Client: This site on an acyltransferase from Bacillota mixes positively charged side chains with greasy ones across its helices and loops. How can a 69-residue minibinder satisfy both?

The target sequence is MRMKKFNTKTGKILYHSSLQLFGNWFLFHLPSRRIRKTVFRLFGGKIGRNSYFFRCCSFEWAARITIGKNCSIGGNCVLDGRGEIVIGDNVNISSFTQFITGSHELNDLNFIDIYKPIYIGNRVWIGTRSLILPGVRIGEGAVVAAGAVVTKDVDPFTVVGGVPAKYIKERSRDINYELLPVLPLH

The starting binder is MKDEDEGLLYEFISEDIAIYLFADDDYDGYVILIFWKGKLISIFLNPDSVEIYVDTEDGTKSVKIDFNN

Folding the sequences together gives this model.
């Protein structure tokens, strides 16, 4: 049963502004992954069973971020959902990875903001300190090597790496695991 | 902003306090978030226990009470 919310325009503005600032600050410092997940959901984010954020992740526009089940989002990741971020099931995202959905039109005289979605397929593995640029689709089972800057789509079951990221080799197409719950580590 | 969120069961917002109740399927329980006086108070209602966390900019304090102890 839901109680009545603030119904005034001023009250709604204070509510949203306070939650946005508070959530970003606290998501960096919240000690429990259970609390971090619940705060993400409070801001409208969607996240499936057995998926968690490690410490010090930040997000923009959580309501446009969807994360499937059995995912692990490593510490110090940045999820800029303004262009929408959709992450599938059984995805492992290592620490310090950034999902950037915003950019600017190169030759626009007014420096117009452009936002494009990022899509991450099931059973993708993204190495530490990777940067995923606006509009990128990473296919099922793909691997992004640590430190890569992904500027273009990544084919399913391939390994890419480098700056800019390029094809390295194939991954076995027999990959069909479910990621098991990781015991709480903080 | 008042979108229907799966698992958000109750919310109360006033000038001084905001309270949110979530279903938490991972633990077969509930999470209560309370924002009050610049603090986040989190209450986990589990089948066999209650946990309370108070998160401030200076650190976190917590207690767990097991129903069967």
């Amino acid at each position: 049963m839901r109680m009545k919310k603030f119904n005034t325009k001023t009250g709604k503005i204070l509510y949203h502004s306070s939650l946005q600032l508070f959530g970003n600050w606290f998501l960096f410092h919240l000690p429990s992954r259970r609390i971090r997940k619940t705060v993400f959901r409070l801001f409208g984010g969607k996240i499936g069973r057995n998926s968690y954020f490690f410490r010090c992740c930040s997000f923009e526009w959580a309501a446009r971020i969807t994360i499937g089940k059995n995912c692990s989002i490593g510490g110090n990741c940045v999820l800029d959902g303004r262009g929408e971020i959709v992450i599938g099931d059984n995805v492992n995202i290592s620490s310090f990875t950034q999902f950037i959905t915003g950019s600017h039109e190169l030759n626009d005289l007014n420096f117009i903001d452009i936002y494009k979605p990022i899509y991450i397929g099931n059973r993708v593995w993204i190495g530490t300190r990777s940067l995923i640029l606006p509009g990128v689709r990473i296919g099922e089972g793909a691997v992004v090597a640590a430190g890569a800057v992904v500027t273009k789509d990544v084919d399913p079951f391939t390994v890419v790496g480098g700056v800019p990221a390029k094809y390295i080799k194939e991954r076995s197409r027999d990959i069909n695991y479910e990621l098991l719950p990781v015991l709480p580590l903080h | 902003m008042k979108d229907e969120d799966e698992g958000l069961l109750y919310e109360f917002i006033s000038e001084d306090i905001a309270i949110y109740l979530f279903a938490d399927d991972d633990y077969d329980g509930y999470v209560i978030l309370i924002f009050w006086k610049g603090k986040l108070i989190s209450i986990f209602l589990n089948p066999d226990s209650v946990e309370i966390y108070v998160d401030t900019e200076d650190g976190t304090k917590s207690v767990k009470i097991d129903f069967n102890n």

Consultant: Charges generally need water or polar partners, while hydrocarbon favors burial, so placement matters. Every structure and binding effect here is computed, not measured. Each trial modifies the incumbent, the best design so far.

Client: What does D26->P do in the binder's loop?

Consultant: It ranks far lower, so the starting design stays. The aspartate forms a salt bridge with the target's K37 and hydrogen bonds to its Y52 and N50 backbone. Proline cannot supply these and constrains the loop, either of which may explain why no reliable pose emerges.

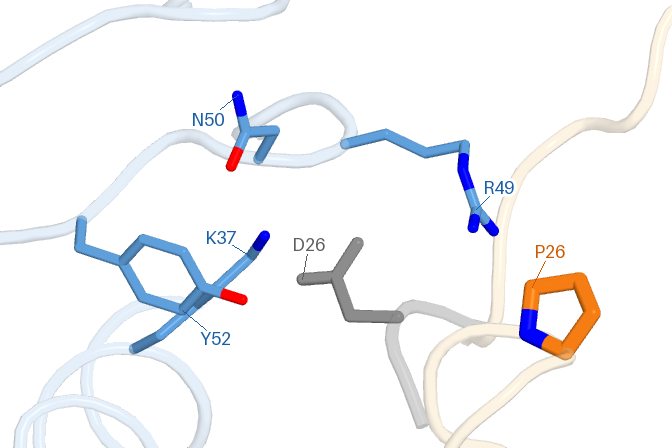
D26->P overlaid on the earlier design's pose near target K37, R49, N50 and Y52, with the old side chain gray, the new orange and target residues blue. Throughout, dashed lines are the polar contacts of just the one model drawn; the text counts only contacts that most of the models share.

Client: And F22->S in strand 2, with T60->N in strand 6?

Consultant: The pair underperforms badly in silico and is dropped. Binder F22 lies against target T38, R41 and L42, and binder T60 against target P31; the variant cannot be placed with confidence. Losing the large ring is a plausible cause, though neither swap is isolated.

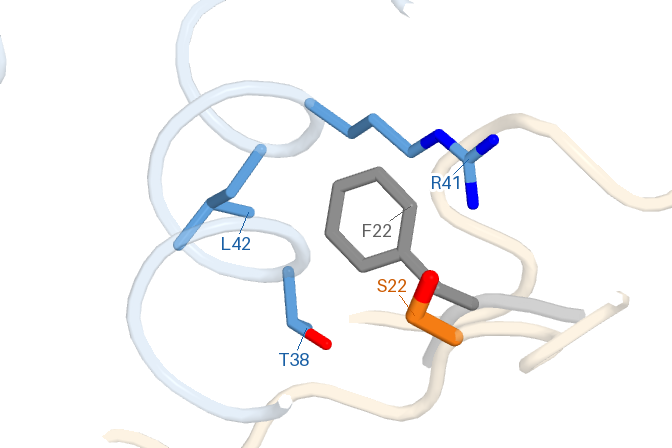
F22->S beside target T38, R41 and L42.

Client: How about F35->Y in strand 3 and E57->R in a loop?

Consultant: Predicted affinity falls, so neither stays. The pose shifts, and the tyrosine keeps the ring's contact with the target's own F22 but loses target L42. Arginine gives up the glutamate's contact with target W25. A hydroxyl may suit that greasy patch poorly, or the charge reversal may be responsible.

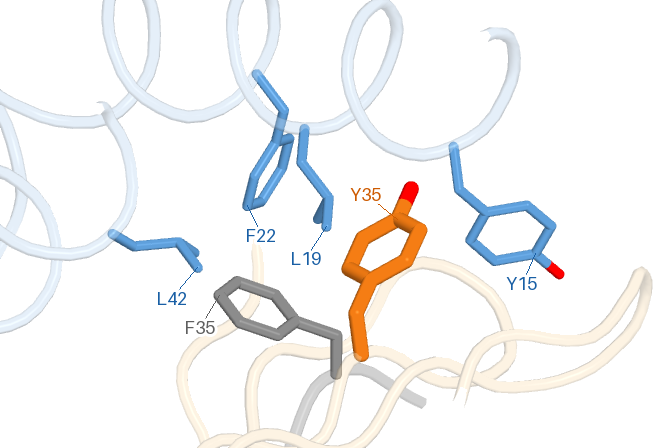
F35->Y among target Y15, L19, F22 and L42.

Client: What about F22->I with E57->F?

Consultant: This ranks much worse and is discarded. With no trustworthy pose, nothing visibly replaces the contacts of binder F22 with target T38, R41 and L42, or binder E57 with target W25. Branched isoleucine may be unable to stand in for a flat ring, but the second swap clouds that inference.

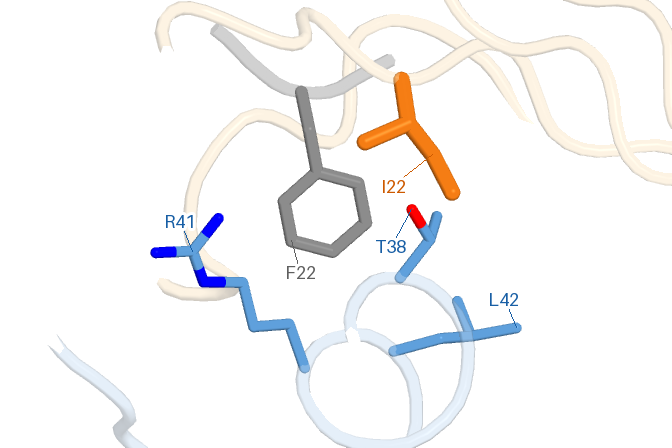
F22->I beside target T38, R41 and L42.

Client: What happens with D55->I in strand 5?

Consultant: It outperforms the incumbent in silico and replaces it. Aspartate rests against target P31; isoleucine reaches both P31 and F26, and hydrocarbon probably suits those nonpolar rings better than a charge. As the pose shifts, binder L40 also meets target F26, binder Y53 meets target P31, and binder E11 pairs with target K12.

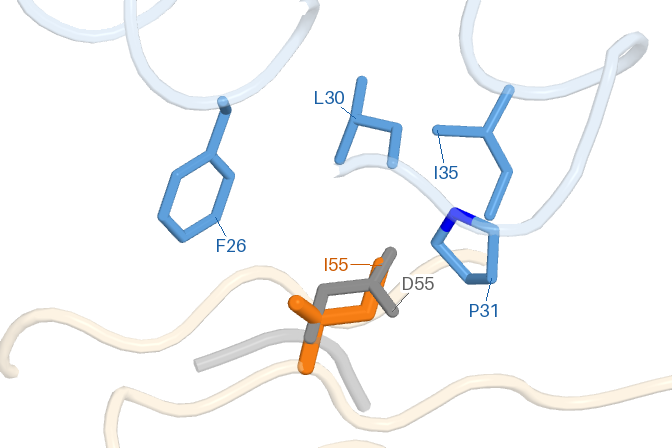
D55->I near target F26, L30, P31 and I35.

Client: And F12->Q in strand 1, with Y20->V in strand 2?

Consultant: Predicted affinity falls sharply, and both are rejected. Binder F12 packs against target M3 and K4, whereas glutamine only grazes target I13. Valine keeps the tyrosine's contact with target L42. The pose moves, costing contacts with target K12, Y15 and R34, so either ring may help seat the binder.

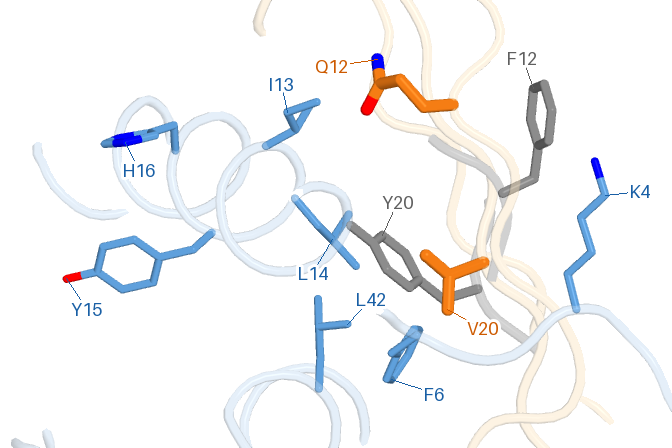
Y20->V and F12->Q with target K4, F6, I13, L14, Y15, H16 and L42.

Client: What of F22->N and A23->Q, neighbors in strand 2?

Consultant: They rank far lower and are not kept. Asparagine touches target T38 but loses the ring's hold on R41 and L42, and binder position 23 loses its backbone hydrogen bond to target R41. Every replacement of binder F22 accompanies a large drop, suggesting the ring matters, although each comes with another swap.

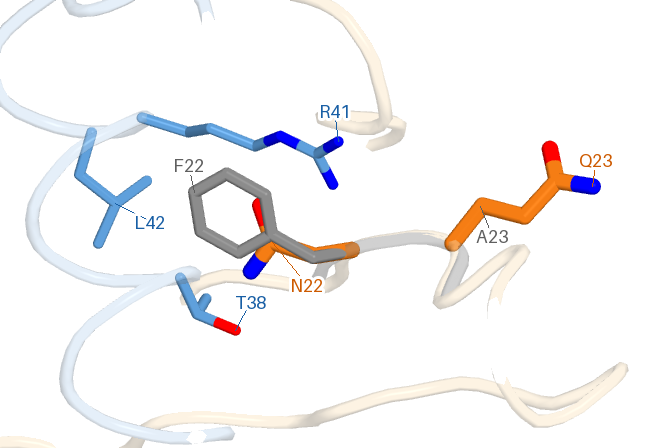
F22->N and A23->Q near target T38, R41 and L42.

Client: How do D25->E in the loop and F44->L in strand 4 fare?

Consultant: Together they are expected to enhance affinity, and both enter the incumbent. Glutamate leans on target R49, replacing a backbone hydrogen bond to it. Leucine retains the phenylalanine's contact with target R34 but not I35. In the shifted pose, binder D26 gains a salt bridge to target R49 and binder Y20 reaches target Y15, while contacts with target K12 and F26 lapse. The added charge pairing may help, but neither swap can claim the credit.

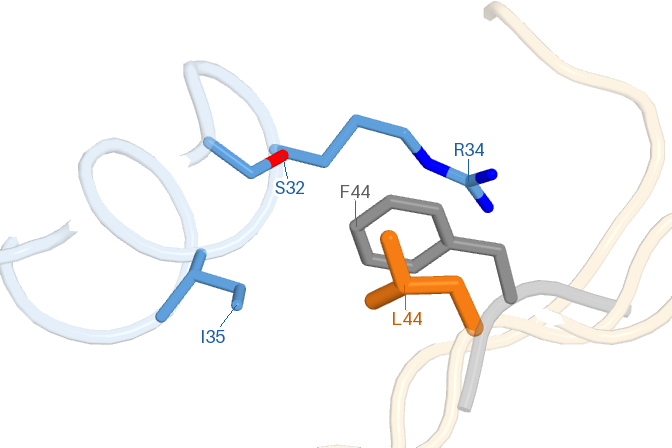
F44->L beside target S32, R34 and I35.

Client: What about Y10->F and F12->Y in strand 1?

Consultant: The ranking is essentially unchanged, so the incumbent stands. Binder Y10 brushes target M3, and binder F12 now lies against target F6; neither replacement holds a steady contact. Those contacts seem to contribute little in this pose.

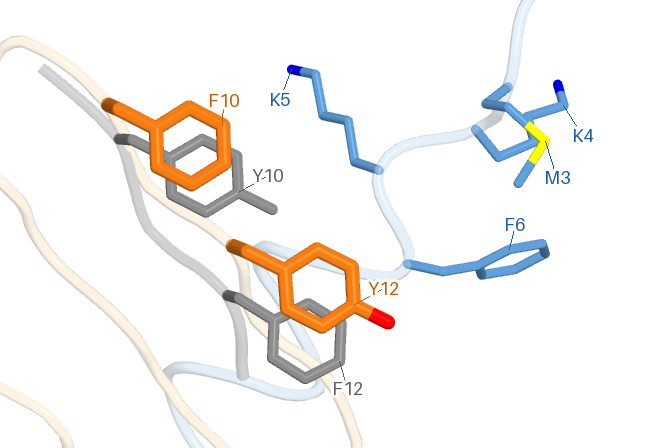
F12->Y and Y10->F near target M3, K4, K5 and F6.

Client: And E11->M with I13->T, on the same strand?

Consultant: Predicted affinity stays about level, and neither is adopted. Methionine trades a salt bridge with target K5 for packing against F6, while threonine loses the isoleucine's contacts with target G11 and Y15. Either this strand is tolerant or the changes offset each other.

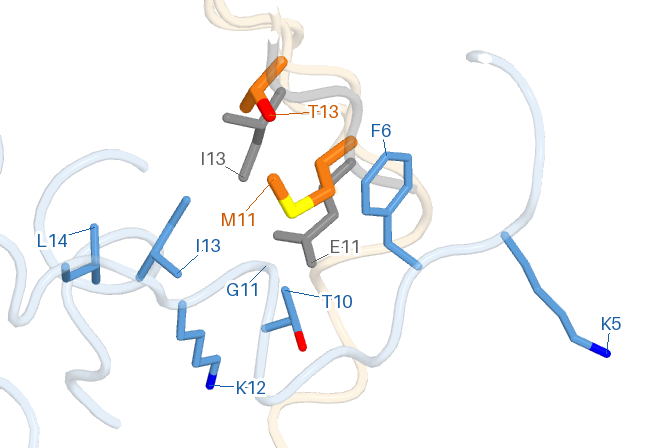
E11->M and I13->T with target K5, F6, T10, G11, K12, I13 and L14.

Client: What about Y10->F alongside N46->D in strand 4?

Consultant: This ranks higher and becomes the incumbent, carrying both swaps. Binder position 10 only skims target M3 with either ring. Aspartate turns the asparagine's hydrogen bond with target R34 into a salt bridge. Binder Y30 and V31 also engage that arginine, and binder L44 reaches target I35. Matching the arginine's charge is the likelier explanation, though N46->D never appears alone.

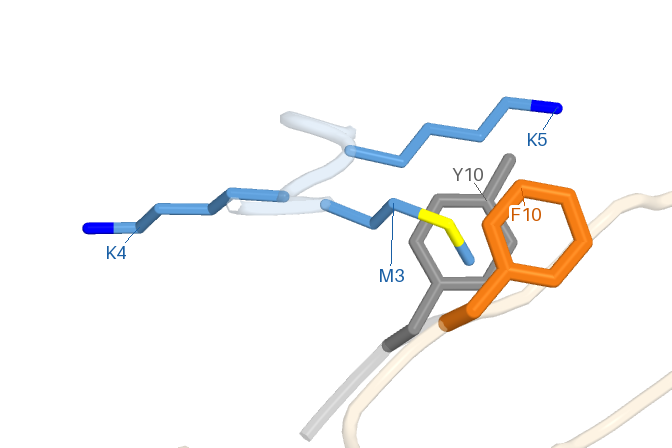
Y10->F near target M3, K4 and K5.

Client: And E11->D in strand 1, with L44->D in strand 4?

Consultant: They are expected to reduce affinity greatly, and are dropped. Binder position 11 loses only a faint contact with target K5. Aspartate at binder position 44 still touches target R34, but forms no salt bridge and loses the leucine's contact with target I35. Binder D5 also loses its pairing with target R41. I suspect a charge fits poorly beside the isoleucine, even with arginine nearby.

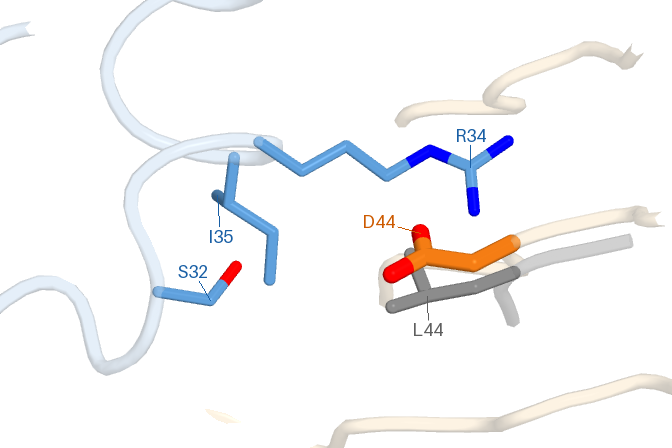
L44->D beside target S32, R34 and I35.

Client: What comes of V31->I in strand 3 with I55->A?

Consultant: The variant ranks worse, leaving the incumbent in place. Isoleucine keeps the valine's contacts with target R34 and T38, but alanine no longer reaches target P31, and the pose shifts. That fits a need for nonpolar bulk at binder position 55, although crowding at 31 remains possible.

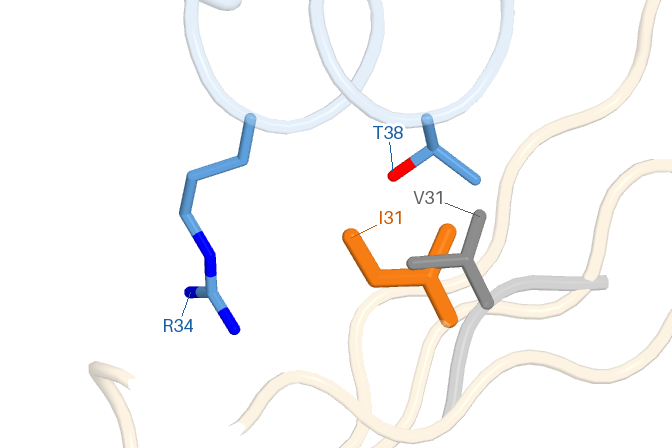
V31->I beside target R34 and T38.

Client: What does L33->Q do in strand 3?

Consultant: It underperforms heavily in silico and is rejected. Leucine packs against target T38 and V39. Glutamine hydrogen bonds to T38 and touches target L42, but leaves V39. The binder shifts, losing polar links to target R41 and binder L44's contact with target I35. The new hydrogen bond apparently cannot repay the lost nonpolar fit.

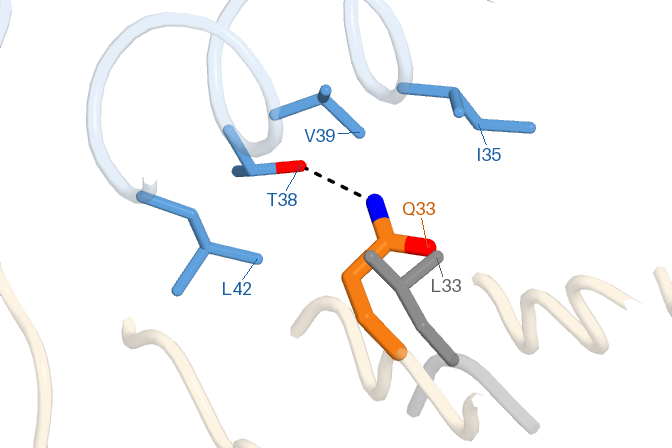
L33->Q among target I35, T38, V39 and L42.

Client: And L40->M with L45->T, both in strand 4?

Consultant: They rank about the same, so the incumbent remains. Methionine settles against target L30, where leucine only grazes L30 and I35. Binder position 45 keeps its hydrogen bond to target R34, which uses the backbone and so may tolerate different side chains. Binder D46 loses its salt bridge to that arginine, a caution against overvaluing that link.

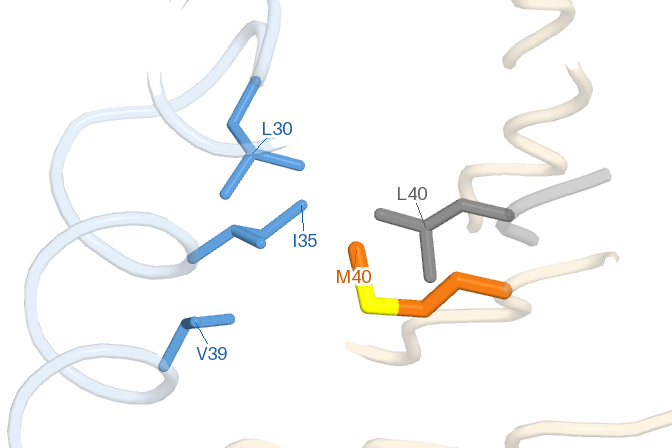
L40->M near target L30, I35 and V39.

Client: Which design is best overall?

Consultant: The one carrying D55->I, D25->E, F44->L, Y10->F and N46->D. It ranks far better than the start, with a confidently predicted interface.

Its sequence is MKDEDEGLLFEFISEDIAIYLFADEDYDGYVILIFWKGKLISILLDPDSVEIYVITEDGTKSVKIDFNN

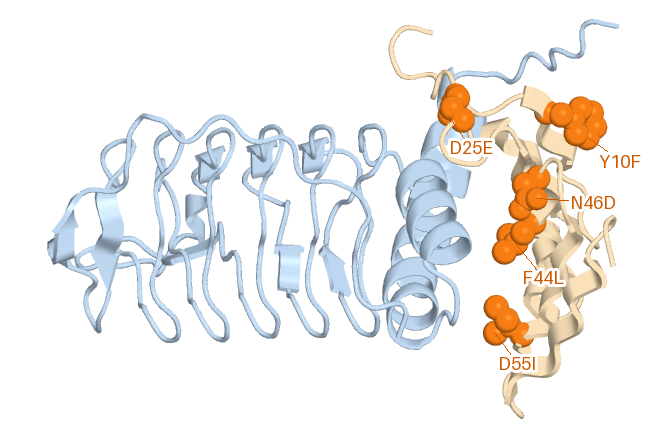
The final complex, target pale blue and binder pale orange, with side chains that differ from the start as orange spheres.

Client: So what does this target want from a binder?

Consultant: The predictions favor a nonpolar strand face against the target's helical I35, T38, V39 and L42. That means an aromatic ring at binder position 22, leucine at 33, probably phenylalanine at 35 and an uncharged, greasy residue at 44. Binder position 55 favors a substantial aliphatic side chain against target P31.

Around that face, they favor acids: binder D26 by target K37 and R49, D24 and probably D46 by target R34, and D5 by target R41, though only D26 is probed alone. Strand 1 and binder positions 40 and 45 look more forgiving. The predictions argue against proline at binder position 26, glutamine at 33 and, less certainly, shrinking 22 or 55, removing the rings at 12 and 20 together, or putting a charge at 44.